Antibody Fv variants against ribonuclease HII

The target was ribonuclease HII (UniProt B0R6T4): MARFGVDEAGKGPVLGSMFAAAVAGDPAAVPDGVADSKRLSADRRAELDDRVRASMRVGVAEVPVDRIDDPETDMNTLTVAAQADALGRVVADGMAGYVDAGDVNEQRFGRRVANRVAADVAVTAEHGADDEYDLVAAASIVAKVARDAHVDALAAAFDADIGSGYPSDSTTREFLAAYVREHGELPECARASWQTSRDALGAAEQSALDEF

The starting Fv, numbered sequentially along each chain, was: VH: EVQLVESGGGLVKPGGSLRLSCAASSWWFSDVWMSWVRQAPGKGLEWVGRIKSKADYETTDYAAPVQGRFTISRDDSKNTLYLQMNSLKTEDTAVYYCTTEWRDDSGYYFDYWGQGTLVTVSS VL: DVQMTQSPSSLSASVGDRVTITCRASQGISSALAWYQQRPGKAPNLLIHDASSLESGVPSRFSGSGSGTDFTLTISTLQPEDFATYYCQQANSFPLTFGQGTKVEIK

Modelled complex:
Amino acid sequence: MARFGVDEAGKGPVLGSMFAAAVAGDPAAVPDGVADSKRLSADRRAELDDRVRASMRVGVAEVPVDRIDDPETDMNTLTVAAQADALGRVVADGMAGYVDAGDVNEQRFGRRVANRVAADVAVTAEHGADDEYDLVAAASIVAKVARDAHVDALAAAFDADIGSGYPSDSTTREFLAAYVREHGELPECARASWQTSRDALGAAEQSALDEF
Amino acid sequence: EVQLVESGGGLVKPGGSLRLSCAASSWWFSDVWMSWVRQAPGKGLEWVGRIKSKADYETTDYAAPVQGRFTISRDDSKNTLYLQMNSLKTEDTAVYYCTTEWRDDSGYYFDYWGQGTLVTVSS
Amino acid sequence: DVQMTQSPSSLSASVGDRVTITCRASQGISSALAWYQQRPGKAPNLLIHDASSLESGVPSRFSGSGSGTDFTLTISTLQPEDFATYYCQQANSFPLTFGQGTKVEIK
Repeated sequence: MARFGVDEAGKGPVLGSMFAAAVAGDPAAVPDGVADSKRLSADRRAELDDRVRASMRVGVAEVPVDRIDDPETDMNTLTVAAQADALGRVVADGMAGYVDAGDVNEQRFGRRVANRVAADVAVTAEHGADDEYDLVAAASIVAKVARDAHVDALAAAFDADIGSGYPSDSTTREFLAAYVREHGELPECARASWQTSRDALGAAEQSALDEF
Repeated sequence: EVQLVESGGGLVKPGGSLRLSCAASSWWFSDVWMSWVRQAPGKGLEWVGRIKSKADYETTDYAAPVQGRFTISRDDSKNTLYLQMNSLKTEDTAVYYCTTEWRDDSGYYFDYWGQGTLVTVSS
Repeated sequence: DVQMTQSPSSLSASVGDRVTITCRASQGISSALAWYQQRPGKAPNLLIHDASSLESGVPSRFSGSGSGTDFTLTISTLQPEDFATYYCQQANSFPLTFGQGTKVEIK
């Protein structure tokens, strides 16, 4: 019987979009090797993504920076909406599956996802579901590959090394700092509401004041 | 498995200071909004303030009676929420609960609560 | 600020009784209303959000209704574990505020 798995990638970065992915089909058709998704190289993830898409139904939803920066929402609500959008692309009435819980209350997260999907589906949300269920692990790979491609596209658009887009990445922080120094504003790919972005703006503003 | 344990309550004189802690067992603590709610002895519940998650920029909001006197902070590396209470008054005497705050399209709610810690402000 | 007024302030009931508690908001709050149960010496426990949506694990004997300014919590068949104080909370606007509470006591 066809089942589904859902996960997201890119919740924490200062640069670029968050992505959710849903994978639906026979769990037995899930390619070997998805269970180690956190330990995979980018090339191995891309290879597995190709195999998942060849054997399974796949839905992807993007949450862009301007939505993430909207003060009228929050990351948990955005995560619910993204997972529901991705899931809605691949499910039909009567399907059941697992989602990686993005909220401290697993059952609440699952209900919020199910309520946003037009099809009548049974959603079970669990913390660490990508470690327990192959369909969720496959969804994790698809979301990460979509995120990786997005970061590559941003790097090409800025003709720069932007790193991973995460605040802990020194290349990402260096890109942000250099861009703000040169242009006086954040690059459009930066999440303005993140502390890392505010720090880059503040540092550039202080440097300008010190020169005067 | 969400468990919340408050500590740091005690007896303090008016004008004094006290720092409360709330230890969370959840390794998802960094993604959770947190609130403080207090209950004076024999009285009802009163919201004190909140701090949003790191992803929502840890924005703080306070009830008017405590604005400027109380400061909420969090240390996600220790899964710990703090309430710094300065310039304490006798009307601040209460059991202080930490609680997880969540929202949806309908509103804002508190689903997980600690067992509370008593603060007594008395001369 | 939105003021929440509960009634009655206390009531006495027997196991098996139907119990009704009301909560009124000083201004319209749509369906943004929660109910909490607080057993003696314990922390509050969320029962209902969005006026009528039961939280996971809450027995079906609890129900909530209402919108706008008037809300009701009903316990259809009171059980021994239901003797507690019940609070409503408006969830619509800042600051979040609670009713004064309704104590349900053993007759």

All structures and effects below were computed, and none was measured in an experiment.

Variant 1 changed A to V at VH position 55, in CDR-H2, where the alanine lay against target M75. The change was predicted to be tolerated, with about the same affinity. The model could not place this variant reliably, however, so the role of the valine remained uncertain. The starting Fv stayed as the template, the best design so far and the basis for the next change.

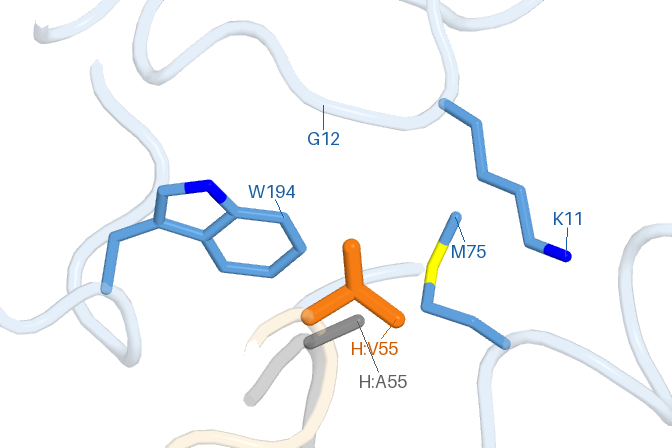
A to V at VH position 55 is shown near target K11, G12, M75 and W194, with the old side chain gray, the new one orange and target residues blue. Each close-up shows one of several predicted models, with close polar atoms joined by dashes; a bond that most other predictions lack is treated as absent in the text.

Variant 2 changed D to E at VH position 104, in CDR-H3. The aspartate only grazed target R112. Predicted affinity increased greatly. The glutamate formed salt bridges with target R111 and R112 and also rested against R112. Its extra methylene probably brought the negative charge within reach of these helical arginines. Elsewhere, VH D31 lost its backbone hydrogen bond to target N76, and VH R103 lost its packing against target D74. This variant became the template.

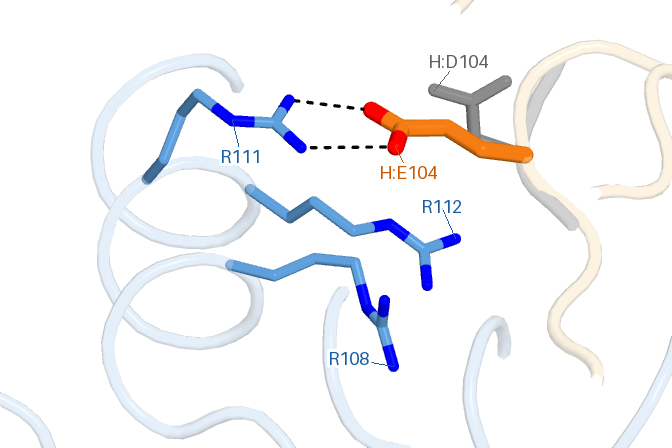
D to E at VH position 104 is shown with target R108, R111 and R112.

Variant 3 changed E to Q at VH position 104, replacing the side chain that paired with target R111 and R112. It was predicted to bind much worse than the template, and no dependable binding geometry emerged. Glutamine has nearly the shape of glutamate but no charge, which suggested that length alone was not enough here. The glutamate was kept.

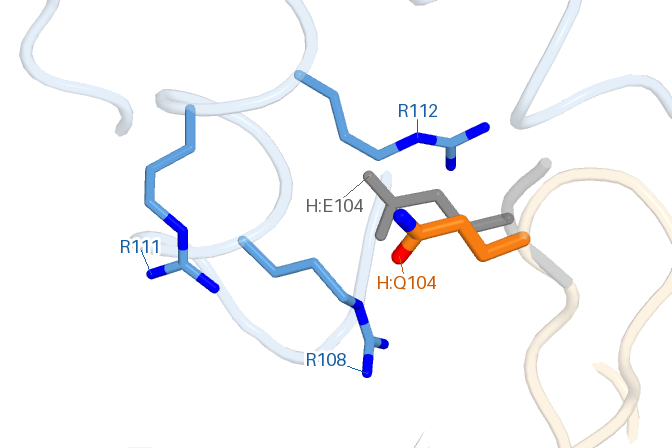
E to Q at VH position 104 is shown with target R108, R111 and R112.

Variant 4 changed D to S at VH position 56, in CDR-H2. The aspartate hydrogen bonded to the backbone of target M75 and sat against target D74, although both acids carry negative charge. The change was predicted to be very damaging and was dropped. The resulting complex was too uncertain to read contacts from. The hydrogen bond and close fit of the aspartate may have outweighed the repulsion, and serine may have been too short to replace them.

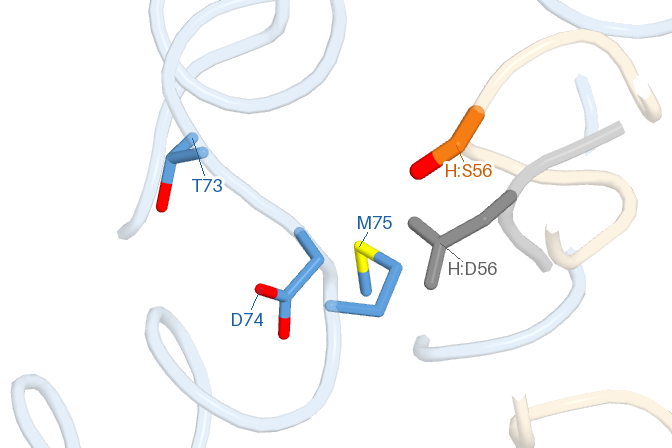
D to S at VH position 56 is shown with target T73, D74 and M75.

Variant 5 changed E to A at VH position 104, where the glutamate bridged to target R111 and R112. The modelled interaction got weaker. The Fv sat differently on the target, with the alanine backbone hydrogen bonded to target Y166. A methyl group cannot pair with arginine, so the change probably removed an anchor of the earlier arrangement. The template was unchanged.

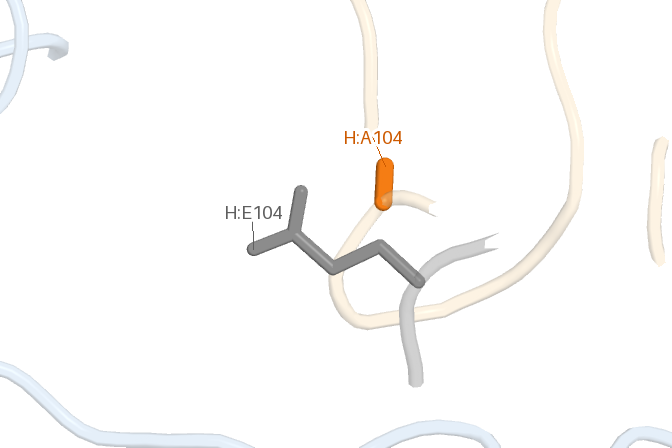
E to A at VH position 104 is shown with the template laid onto the variant's pose.

Variant 6 changed E to K at VH position 104, reversing the charge that faced target R111 and R112. Predicted affinity decreased. The Fv again moved, leaving the lysine near the like-charged target K38 and its backbone hydrogen bonded to target Y166. This fitted a preference for a long acid beside the arginines, although the contacts did not explain why lysine and alanine cost less than glutamine. VH E104 stayed.

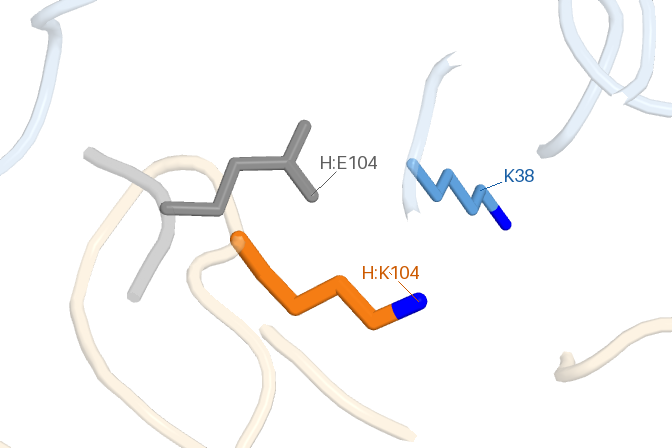
E to K at VH position 104 is shown near target K38, with the template laid onto the variant's pose.

Variant 7 changed Y to K at VH position 112, at the end of CDR-H3. The tyrosine lay against target V104 and N105 and hydrogen bonded to N105. By the model, this variant was far less likely to bind, and its placement was unreliable. Possible causes were the loss of the ring's contacts and the arrival of a positive charge near the target's arginine-rich helix. The tyrosine was retained.

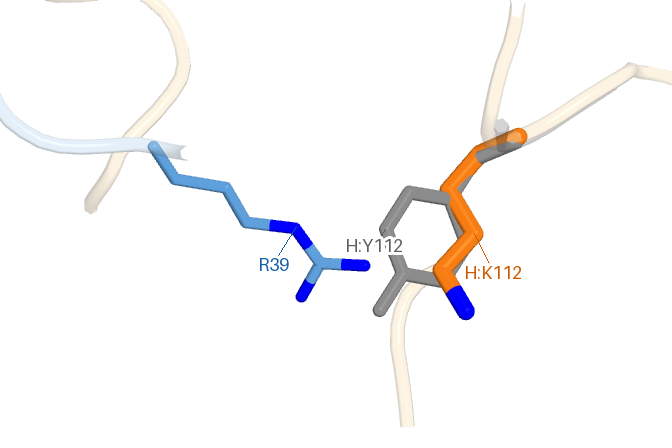
Y to K at VH position 112 is shown with target R39.

Variant 8 combined A to Y at VH position 55 with Y to Q at VH position 57, both in CDR-H2. In the template, the alanine touched target M75 and the tyrosine touched target S193. The modelled interaction got much stronger. VH Y55 reached target K11 and G12 as well as M75, while VH Q57 lay against target S193 and W194 and hydrogen bonded to the backbone of Q195. VH D31 also regained its backbone hydrogen bond to target N76. The ring probably filled space that alanine left open, and the amide supplied a polar contact, but their contributions could not be separated. Both changes entered the template.

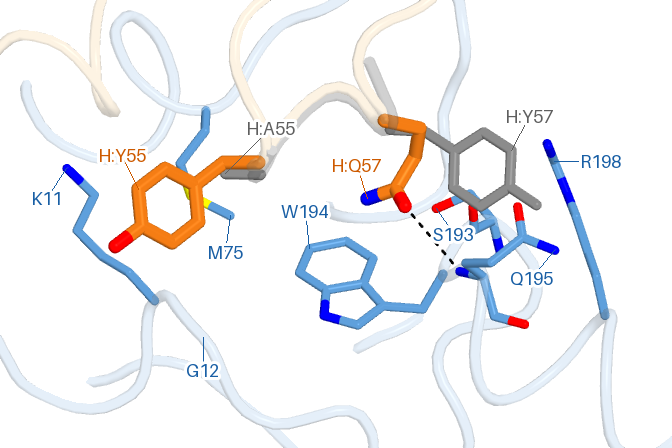
A to Y at VH position 55 and Y to Q at VH position 57 are shown with target K11, G12, M75, S193, W194 and Q195.

Variant 9 changed Y to N at VH position 112, where the tyrosine still contacted target V104 and N105. Predicted affinity stayed about level. The asparagine only brushed target V104, VH D111 lost a hydrogen bond to target N105, and VH W27 gained one to target H127. The ring thus seemed dispensable, at least in this template, so the earlier result with lysine more likely reflected its charge or length. The change was not carried forward.

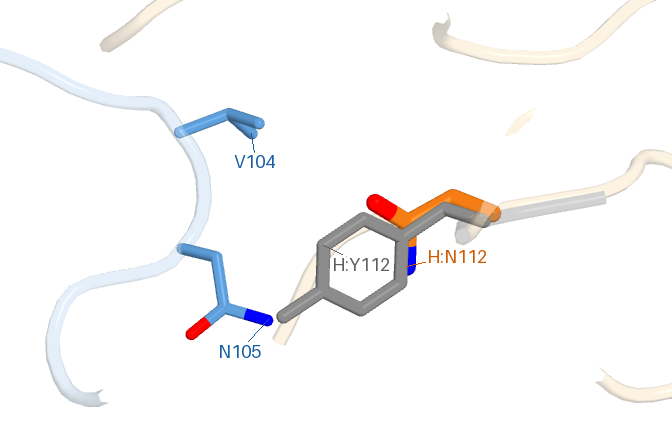
Y to N at VH position 112 is shown with target V104 and N105.

Variant 10 combined W to F at VH position 28, in CDR-H1, with D to Y at VH position 111, in CDR-H3. The tryptophan rested on target V104 and H127, and the aspartate made a salt bridge with target R108 and a hydrogen bond to N105. Predicted affinity decreased sharply, and the model gave no trustworthy arrangement. Removing the acidic partner of target R108 was a plausible cause, but neither change was tested alone. Both were discarded.

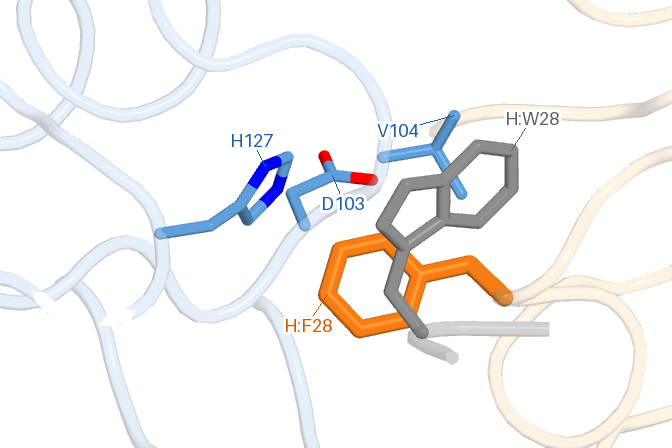
W to F at VH position 28 is shown with target D103, V104 and H127.

Variant 11 combined W to S at VH position 28 with V to A at VH position 32, both in CDR-H1. Both old side chains touched target V104, and the tryptophan also met H127. The variant was predicted to bind better. VH S28 hydrogen bonded to the backbone of target D103 and V104 and to H127, against which it also lay. VH A32 kept the contact with target V104, and VH D31 now touched target G102. Smaller side chains probably let CDR-H1 settle against this target loop, with the serine hydroxyl satisfying exposed polar groups. The gain could be assigned only to the pair, which was carried into the template.

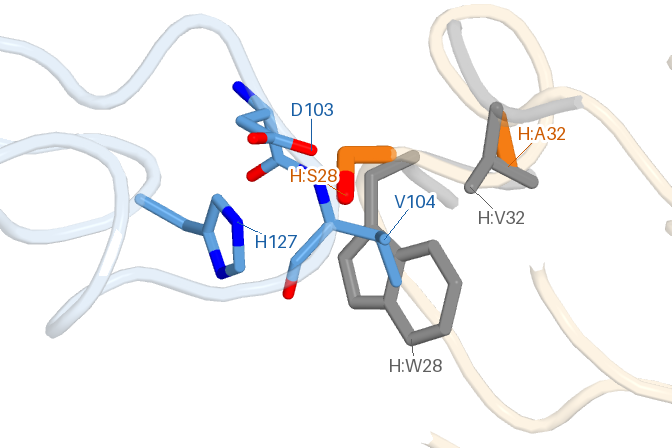
W to S at VH position 28 and V to A at VH position 32 are shown with target D103, V104 and H127.

Variant 12 combined Q to T at VH position 57 with H to W at VL position 49, in the framework. The glutamine contacted target S193, W194 and the backbone of Q195, while the histidine scarcely reached target R111. The pair was predicted to be tolerated, without a clear advantage. VL W49 lay against target R111, and VH T57 kept only the S193 contact. Other packing shifted too: VH Y55 gained target W194, for example, while VH V2 and T100 lost target V104. Gains and losses may have cancelled, and the template stayed as it was.

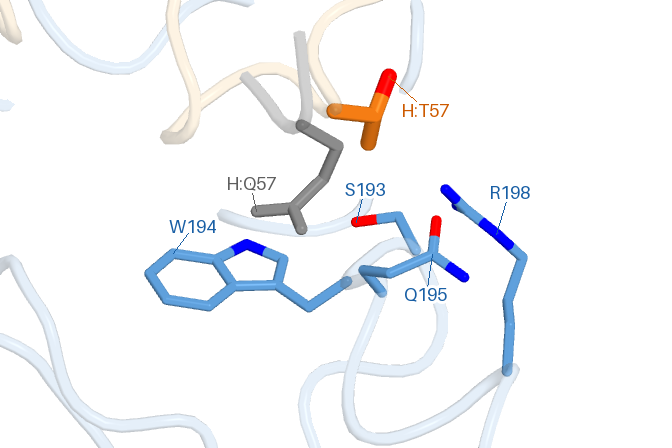
Q to T at VH position 57 is shown with target S193, W194, Q195 and R198.

Variant 13 combined W to R at VH position 33, in CDR-H1, with E to W at VH position 104. The old tryptophan lay against target D74, and the glutamate paired with target R111 and R112. The modelled interaction got much weaker. The Fv adopted another pose, with VH R33 hydrogen bonded to target N115 and VH W104 against target A122. Loss of the salt bridges probably contributed, as with the other replacements of this glutamate, though the new arginine's share was unknown. Neither change was kept.

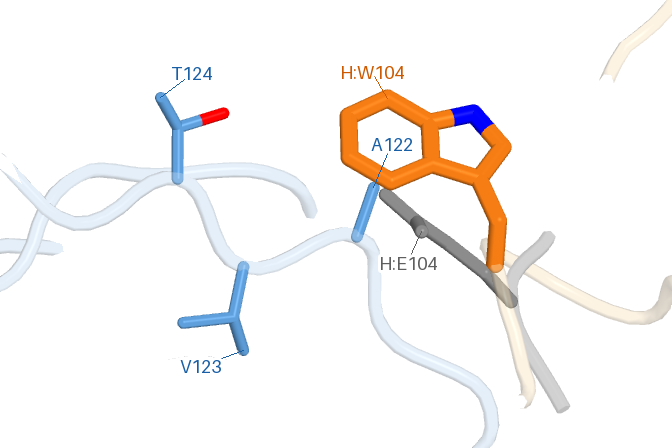
E to W at VH position 104 is shown near target A122, V123 and T124, with the template laid onto the variant's pose.

Variant 14 changed W to Y at VH position 102, in CDR-H3, where the indole lay against target R108. It was predicted to bind about as well as the template. The tyrosine kept that contact, suggesting that either aromatic ring could support the arginine. VH R103 gained a salt bridge with target E72 and a hydrogen bond to the backbone of T73, but the losses included the salt bridge from VH E104 to target R112. The tryptophan was retained.

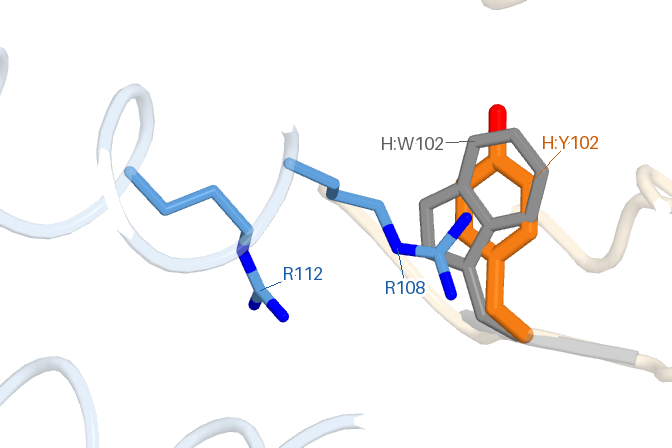
W to Y at VH position 102 is shown with target R108 and R112.

The best design overall was variant 11, which had a confidently modelled interface and was predicted to bind far better than the starting Fv. Its changes were all in VH: W to S at position 28, V to A at position 32, A to Y at position 55, Y to Q at position 57 and D to E at position 104.

Its sequence was: VH: EVQLVESGGGLVKPGGSLRLSCAASSWSFSDAWMSWVRQAPGKGLEWVGRIKSKYDQETTDYAAPVQGRFTISRDDSKNTLYLQMNSLKTEDTAVYYCTTEWREDSGYYFDYWGQGTLVTVSS VL: DVQMTQSPSSLSASVGDRVTITCRASQGISSALAWYQQRPGKAPNLLIHDASSLESGVPSRFSGSGSGTDFTLTISTLQPEDFATYYCQQANSFPLTFGQGTKVEIK

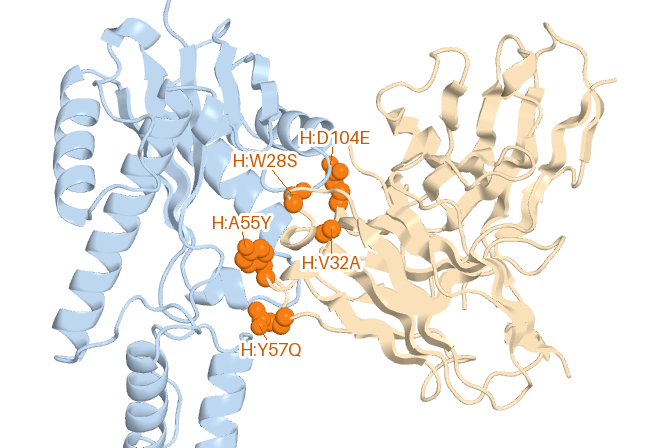
The whole final complex is shown with the target pale blue, the Fv pale orange and the side chains that differ from the start as orange spheres.

The predictions favored a binder that met the target's helical arginines with acidic and aromatic side chains from CDR-H3. The clearest preference was glutamate at VH position 104, which apparently had both the charge and the reach for target R111 and R112. Target R108 was met by VH D111 and by tryptophan or tyrosine at VH position 102. Around target D74 and M75, aspartate was favored over serine at VH position 56, with VH W33 and R103 also contacting D74.

Elsewhere the preferences came in pairs. Small residues, VH S28 and A32, suited the surface around target V104 and H127. A large ring at VH position 55 with a hydrogen-bonding amide at 57 suited target K11, G12, M75 and S193 to Q195. VH position 112 accepted tyrosine or asparagine. The predictions argued against a shorter, neutral or positive side chain at VH position 104, lysine at VH position 112 and serine at VH position 56, and, less certainly, against replacing VH D111 or W33.